User: The target is an ArsR family transcriptional regulator from the Rhizobium/Agrobacterium group: MNSIAVDYEKLTREKARLVILQELAKQTNESLSSPFFDGALRLSAIYQDLPWVNQQIEYLRNLSAVKVLDVDEDVKIATLTDHGKRHLDREITIQGVQRPRRPGI

The starting design is a 67-residue minibinder: SSSSAASFSAAEQAEVKAVFKELLKKNYPEEDDWDEMSDKLGDQLLAYLKKQGIGVDAALARMRKKI

In silico complex, binder last:
């Protein structure tokens, strides 16, 4: 369909979106400031800057997987929704988000 | 141990958290966890601002525009 380079970037975005949901699920209030996803993303071999991460968070907001509060130009607060949790539990599939290997995590 | 631009005063920290709590309440009026959310997420915001060398006044101004 598209070039291999486009498909690779798409797969990376889809994985990052899953990692973001998974990291939120670990938080006591299921919320996290966008600069604080970097650790989990790097553990998944995703090395991207904050604006790129913010784009993935915005994608998830547009599909109702998270709520987003814009605090500063570069800082977003993401909060996991029930819809995003259902993806993590493999009850639904959210377009553009990698499927979790195990329900819930 | 310096109270330079990399270290926020107690008053600055309290103001950031207070304004941040107002922003949370406006955007999520049905949530009950404001104190815990604003405290934890406010500390994260302050840590980010310090790491980037961004002044508290700039962050406050942007948050207040959203309230």
């Amino acid at each position: 369909m598209n070039s291999i380079a486009v498909d690779y970037e798409k797969l990376t975005r889809e994985k990052a979106r899953l990692v973001i949901l998974q990291e939120l699920a670990k938080q006591t209030n299921e919320s996290l400031s966008s600069p604080f996803f970097d650790g989990a993303l790097r553990l998944s071999a995703i090395y991207q800057d904050l604006p790129w991460v913010n784009q993935q968070i915005e994608y998830l907001r547009n599909l109702s997987a998270v709520k987003v509060l814009d605090v500063d130009e570069d800082v977003k607060i993401a909060t996991l929704t029930d819809h995003g949790k259902r993806h993590l539990d493999r009850e639904i599939t959210i377009q553009g988000v990698q499927r979790p290997r195990r329900p819930g995590i | 141990s310096s109270s330079s631009a990399a270290s926020f005063s107690a008053a600055e920290q309290a103001e950031v958290k207070a304004v941040f709590k107002e922003l949370l309440k406006k955007n999520y009026p049905e949530e009950d966890d404001w104190d815990e959310m604003s405290d934890k997420l406010g500390d994260q915001l302050l840590a980010y601002l310090k790491k980037q060398g961004i002044g508290v006044d700039a962050a406050l101004a942007r948050m207040r525009k959203k309230i």

How does it sit on the target?

Reply: Its three helices meet a site made mostly of strands. Binder F20, L23, L24, L41, L45 and M63 cover a hydrophobic patch that includes target L32, L69, V71, V75 and I77. Binder Q44 hydrogen-bonds to target S33, while helix 3 lies beside the target's acidic D70 and D72. All structures and effects here come from computational predictions of the interface, and none is measured.

User: Binder E36, in helix 2, only grazes target N29. What would you expect from E36R?

Reply: Expect roughly unchanged binding. R36 finds no lasting partner, which suggests that charge matters little here. Elsewhere, binder K40 gains a hydrogen bond to the target's S31 backbone, while binder Y28 and E31 lose polar links to target L69 and K67. The starting design stays the baseline.

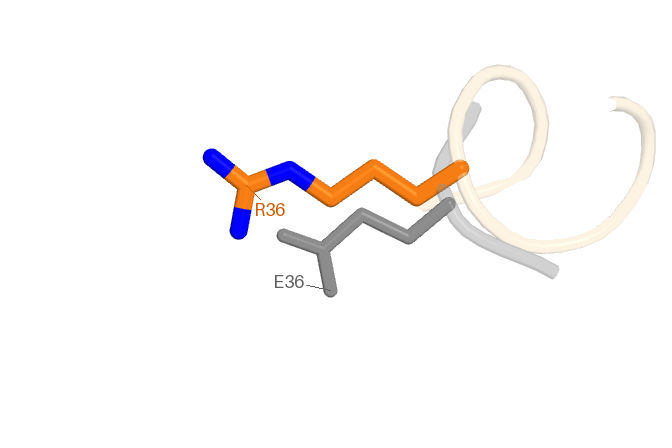
The E36R swap, with no target residue near enough to draw; close-ups show the old side chain in gray, the new in orange and target residues in blue. Here and below, any dashes link polar atoms that lie close in one sampled model; the text follows the consensus of the predictions, so the two can differ.

User: Binder Q44, in helix 2, hydrogen-bonds to the backbone and side chain of target S33 and rests against target F36. My colleague thinks Q44L binds more poorly. Is that true?

Reply: Yes, it is predicted to bind far more weakly, so Q44 stays. The mutant cannot be placed reliably on the target, leaving its contacts unknown. Leucine's side chain cannot form hydrogen bonds, so the swap probably removes a polar anchor.

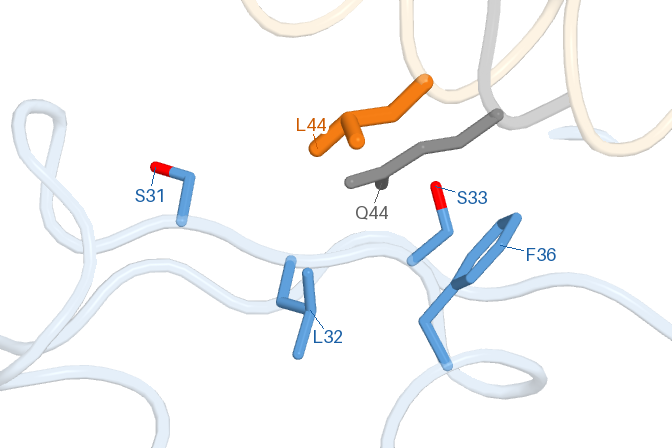
The Q44L swap, with target S31, L32, S33 and F36.

User: Binder I54 sits in a loop without a consistent target contact. Judge I54K: does binding drop?

Reply: No, predicted binding climbs sharply. K54 forms salt bridges with target D72 and D74, so the likely gain is a positive charge beside an acidic stretch. Binder Y28, K40 and Y48 also gain hydrogen bonds to target T79, S31 and D74, respectively, though some contacts with target L69 and V71 go. This mutant becomes the baseline.

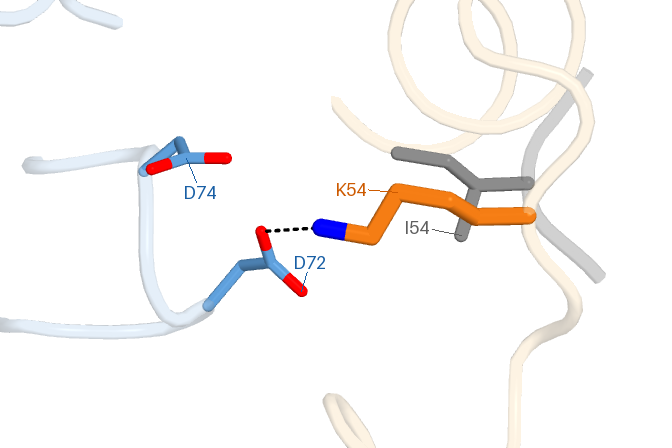
The I54K swap, with target D72 and D74.

User: Binder F20, in helix 1, lies against target V71 and I77. Is F20M an upgrade or a downgrade?

Reply: A large predicted upgrade, and it joins the baseline. M20 touches the same residues, so the contacts alone don't explain it. A flexible methionine may fit these branched side chains better than a rigid ring does.

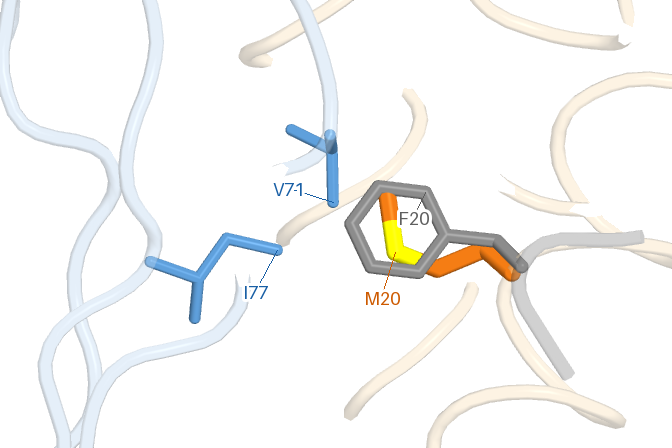
The F20M swap, with target V71 and I77.

User: Binder loop residue E31 pairs with target K67 in the starting design but has no stable partner now. Evaluate E31R against the baseline.

Reply: It is predicted to outperform the baseline and is carried forward. R31 hydrogen-bonds to the backbone of target N29. Arginine probably helps by offering reach and a hydrogen-bond donor that glutamate lacks.

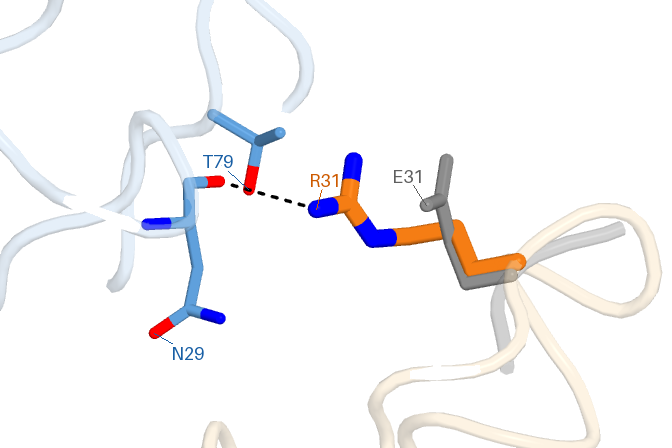
The E31R swap, with target N29 and T79.

User: Binder M63, in helix 3, touches target V71. What would you expect from M63F?

Reply: Expect weaker binding, likely. F63 still meets target V71, but packing is lost between binder L23 and target L69, and between binder Y48 and target D74. The stiffer ring may shift how the helices sit. The baseline keeps M63.

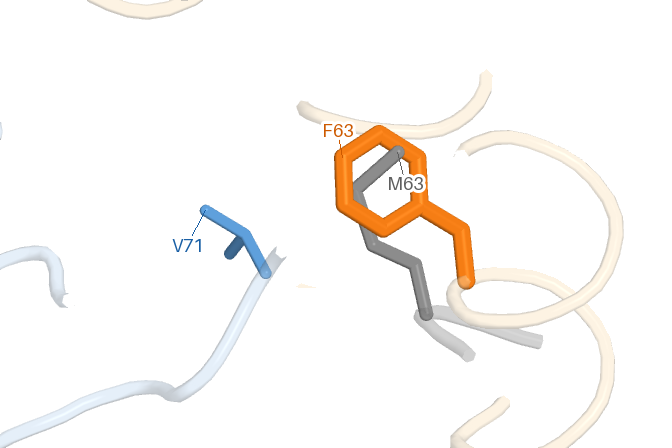
The M63F swap, with target V71.

User: Binder K40, in helix 2, hydrogen-bonds to the backbone of target S31. Does K40N bind more poorly, as my colleague thinks?

Reply: No, predicted binding is comparable. N40 bonds to target N29 instead, and binder E36 settles against that residue too. Meanwhile binder M20 loses target V71 and binder L45 loses target V75. The gains and losses seem to cancel, and K40 stays.

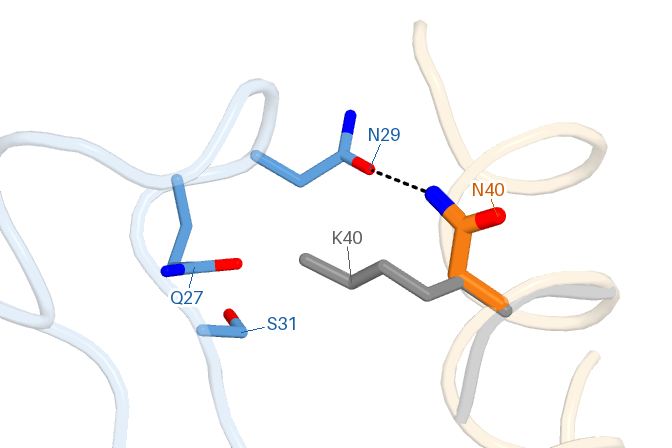
The K40N swap, with target Q27, N29 and S31.

User: Back at binder Q44, which bonds to target S33 and leans on target F36, judge Q44E: does binding drop?

Reply: No, it holds steady in the prediction. E44 keeps the packing and the hydrogen bonds to the backbone and side chain of target S33. Taken with Q44L, this suggests the position needs a hydrogen-bond acceptor, neutral or charged. The baseline retains Q44.

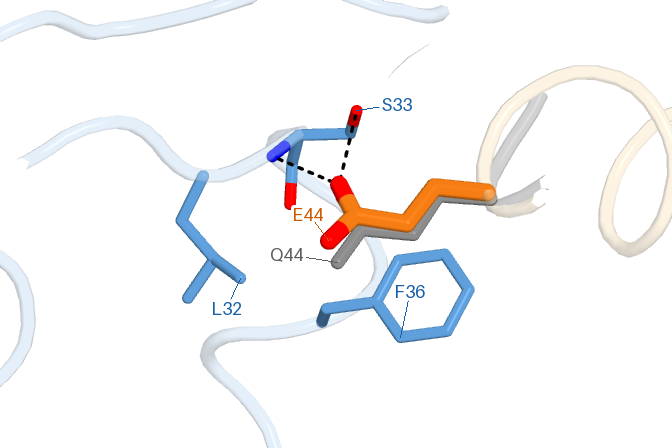
The Q44E swap, with target L32, S33 and F36.

User: Binder R62, in helix 3, now rests against target V71 and D72. Is R62K an upgrade or a downgrade?

Reply: Neither; the prediction is a sideways move. K62 keeps those neighbours and also reaches target D70. Either long, positive side chain appears to suit this acidic edge, and R62 remains.

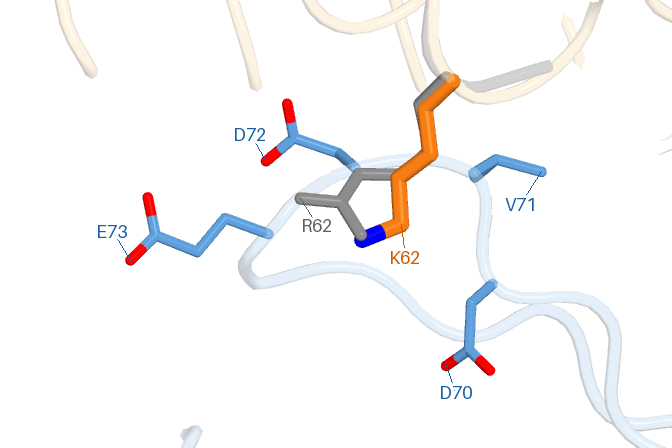
The R62K swap, with target D70, V71, D72 and E73.

User: Binder M37, in helix 2, sits against target N29. Evaluate M37N against the baseline.

Reply: It is expected to underperform, so M37 stays. N37 touches target T28 and N29 and makes a backbone hydrogen bond to the latter. Binder D33 and W34 also meet target N29, and binder R31 forms a salt bridge with target E30. These added contacts don't explain the decline. Asparagine's poorer fit to a helix, or its smaller nonpolar surface, may be responsible.

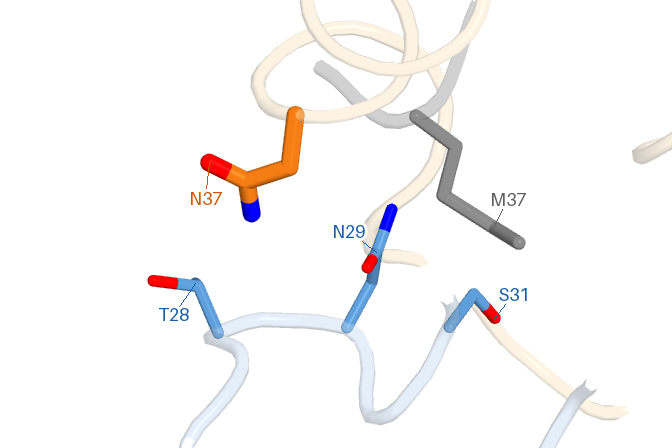
The M37N swap, with target T28, N29 and S31.

User: Binder L49, in helix 2, just brushes target D72. What would you expect from L49F?

Reply: Expect about the same binding. F49 makes fuller contact with target D72, but binder M20 loses target V71 and binder Y48 loses its hydrogen bond to target D74. A ring against an aspartate probably offers little, and the swap is not kept.

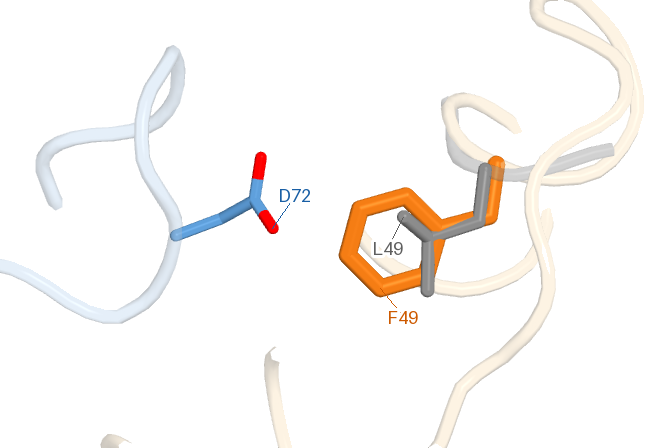
The L49F swap, with target D72.

User: Binder E36 still only skims target N29. My colleague thinks E36D binds more poorly than the baseline. Do you agree?

Reply: No, computed binding is comparable. D36 has the same marginal contact. Since neither shortening the side chain nor reversing its charge matters much, this position probably contributes little. E36 stays.

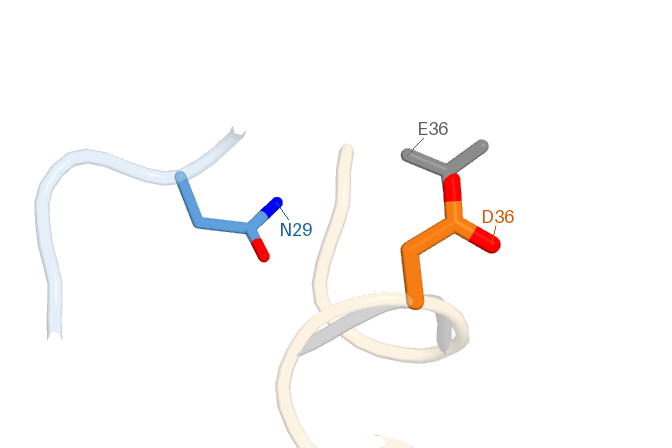
The E36D swap, with target N29.

User: Binder Y48, in helix 2, nestles among target P35, L50, D74 and V75 and hydrogen-bonds to that aspartate. Judge Y48M: does binding drop?

Reply: Yes, predicted binding drops. M48 keeps only target P35. Methionine probably cannot span the surface that the ring covers, and it has no hydroxyl to offer target D74. The baseline is unchanged.

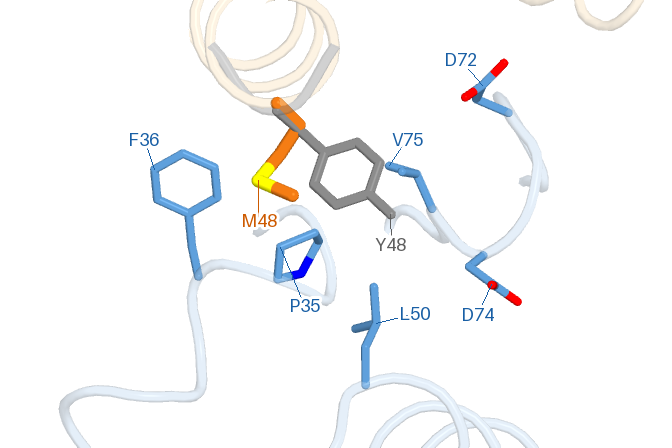
The Y48M swap, with target P35, F36, L50, D72, D74 and V75.

User: Binder L41, in helix 2, fits against target S31, L32 and I77. Is L41Y an upgrade or a downgrade?

Reply: A large predicted downgrade. Y41 keeps those contacts and adds hydrogen bonds to target N29 and the S31 backbone. However, binder K40 loses its own bond to that backbone, and binder R62 trades target V71 for E73. Tyrosine is probably too bulky for this central spot, so L41 stays.

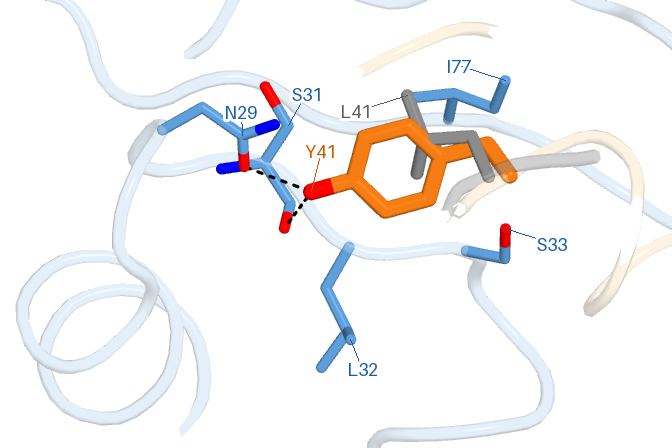
The L41Y swap, with target N29, S31, L32, S33 and I77.

User: Return to binder Y48, with its contacts to target P35, L50, D74 and V75. Evaluate Y48L against the baseline.

Reply: It is predicted to underperform, and Y48 stays. L48 touches target P35, F36 and V75 but misses L50 and D74. Binder A59 gains target D72, while binder L45 loses target V75. As with methionine, being hydrophobic seems insufficient, though neither mutant separates the value of the ring from that of its hydroxyl.

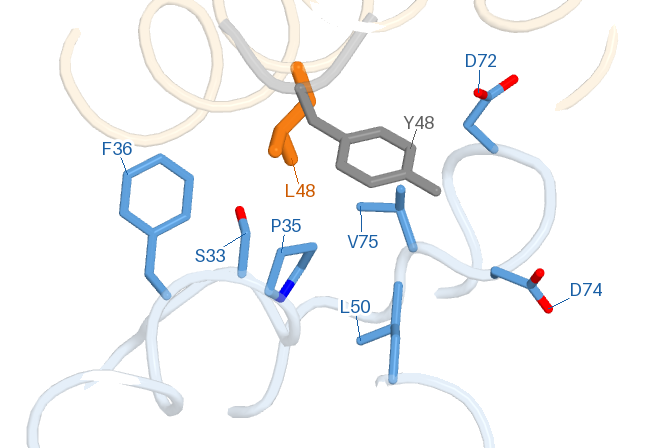
The Y48L swap, with target S33, P35, F36, L50, D72, D74 and V75.

User: Binder R31 reaches from its loop to the backbone of target N29. What would you expect from R31T?

Reply: Expect weaker binding, likely. T31 has no persistent target contact. Threonine can donate a hydrogen bond but is probably too short to deliver it here. With glutamate also ranking below arginine, the baseline keeps R31.

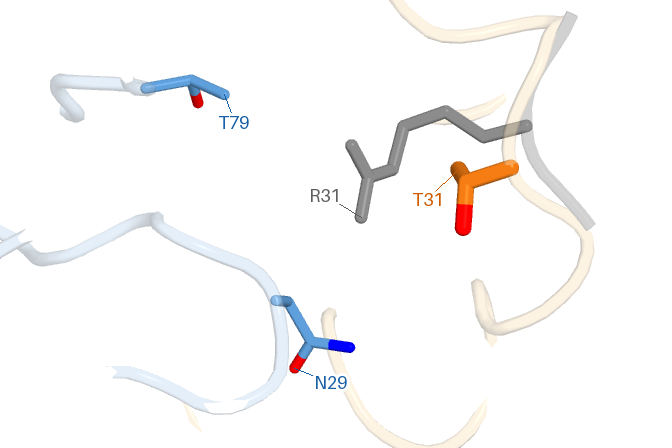
The R31T swap, with target N29 and T79.

User: Binder loop residue Y28 lies on target K67 and L69 and hydrogen-bonds to target T79. Does Y28W bind more poorly, as my colleague thinks?

Reply: Yes, the prediction agrees with your colleague. W28 touches target K67, L69 and T79, but the hydrogen bond is gone. The larger ring apparently cannot make up for a well-placed hydroxyl, so Y28 stays.

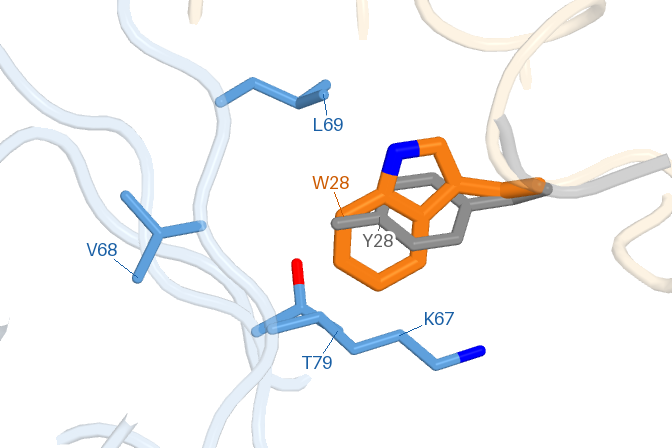
The Y28W swap, with target K67, V68, L69 and T79.

User: Which design ranks best overall?

Reply: The one carrying I54K, F20M and E31R, which has a confidently modelled interface and is predicted to bind far better than the start: SSSSAASFSAAEQAEVKAVMKELLKKNYPERDDWDEMSDKLGDQLLAYLKKQGKGVDAALARMRKKI

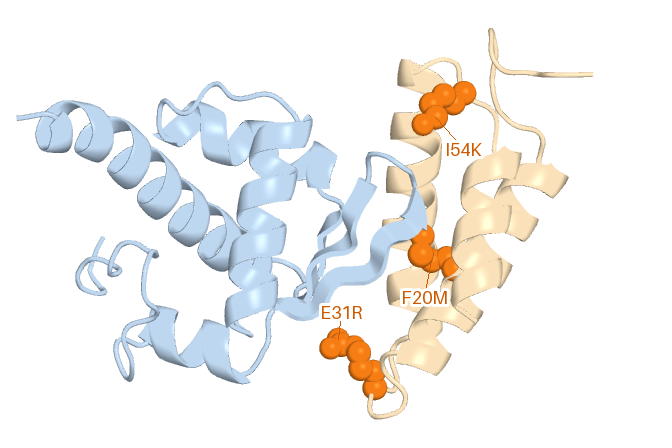
The whole final complex, with the target in pale blue, the binder in pale orange and the side chains changed by F20M, E31R and I54K as orange spheres.

User: What does this target want from a binder?

Reply: Over target L32, V71 and I77, the predictions favor nonaromatic, hydrophobic side chains: binder M20, L41 and M63 each outrank the aromatic alternative tried. Tyrosine is favored at binder positions 28 and 48, where it combines packing with hydrogen bonds to target T79 and D74.

Around that patch, they favor an acceptor, glutamine or glutamate, at binder position 44 for target S33, lysine at 54 beside target D72 and D74, and arginine at 31 to reach the target's N29 backbone. Binder positions 36, 40, 49 and 62 tolerate the swaps tried.

The predictions argue most strongly against leucine at binder position 44 and tyrosine at 41, and they also prefer methionine to asparagine at 37. Both L41Y and M37N add hydrogen bonds yet rank lower, so a new contact is worth seeking only where the side chain also suits its surroundings.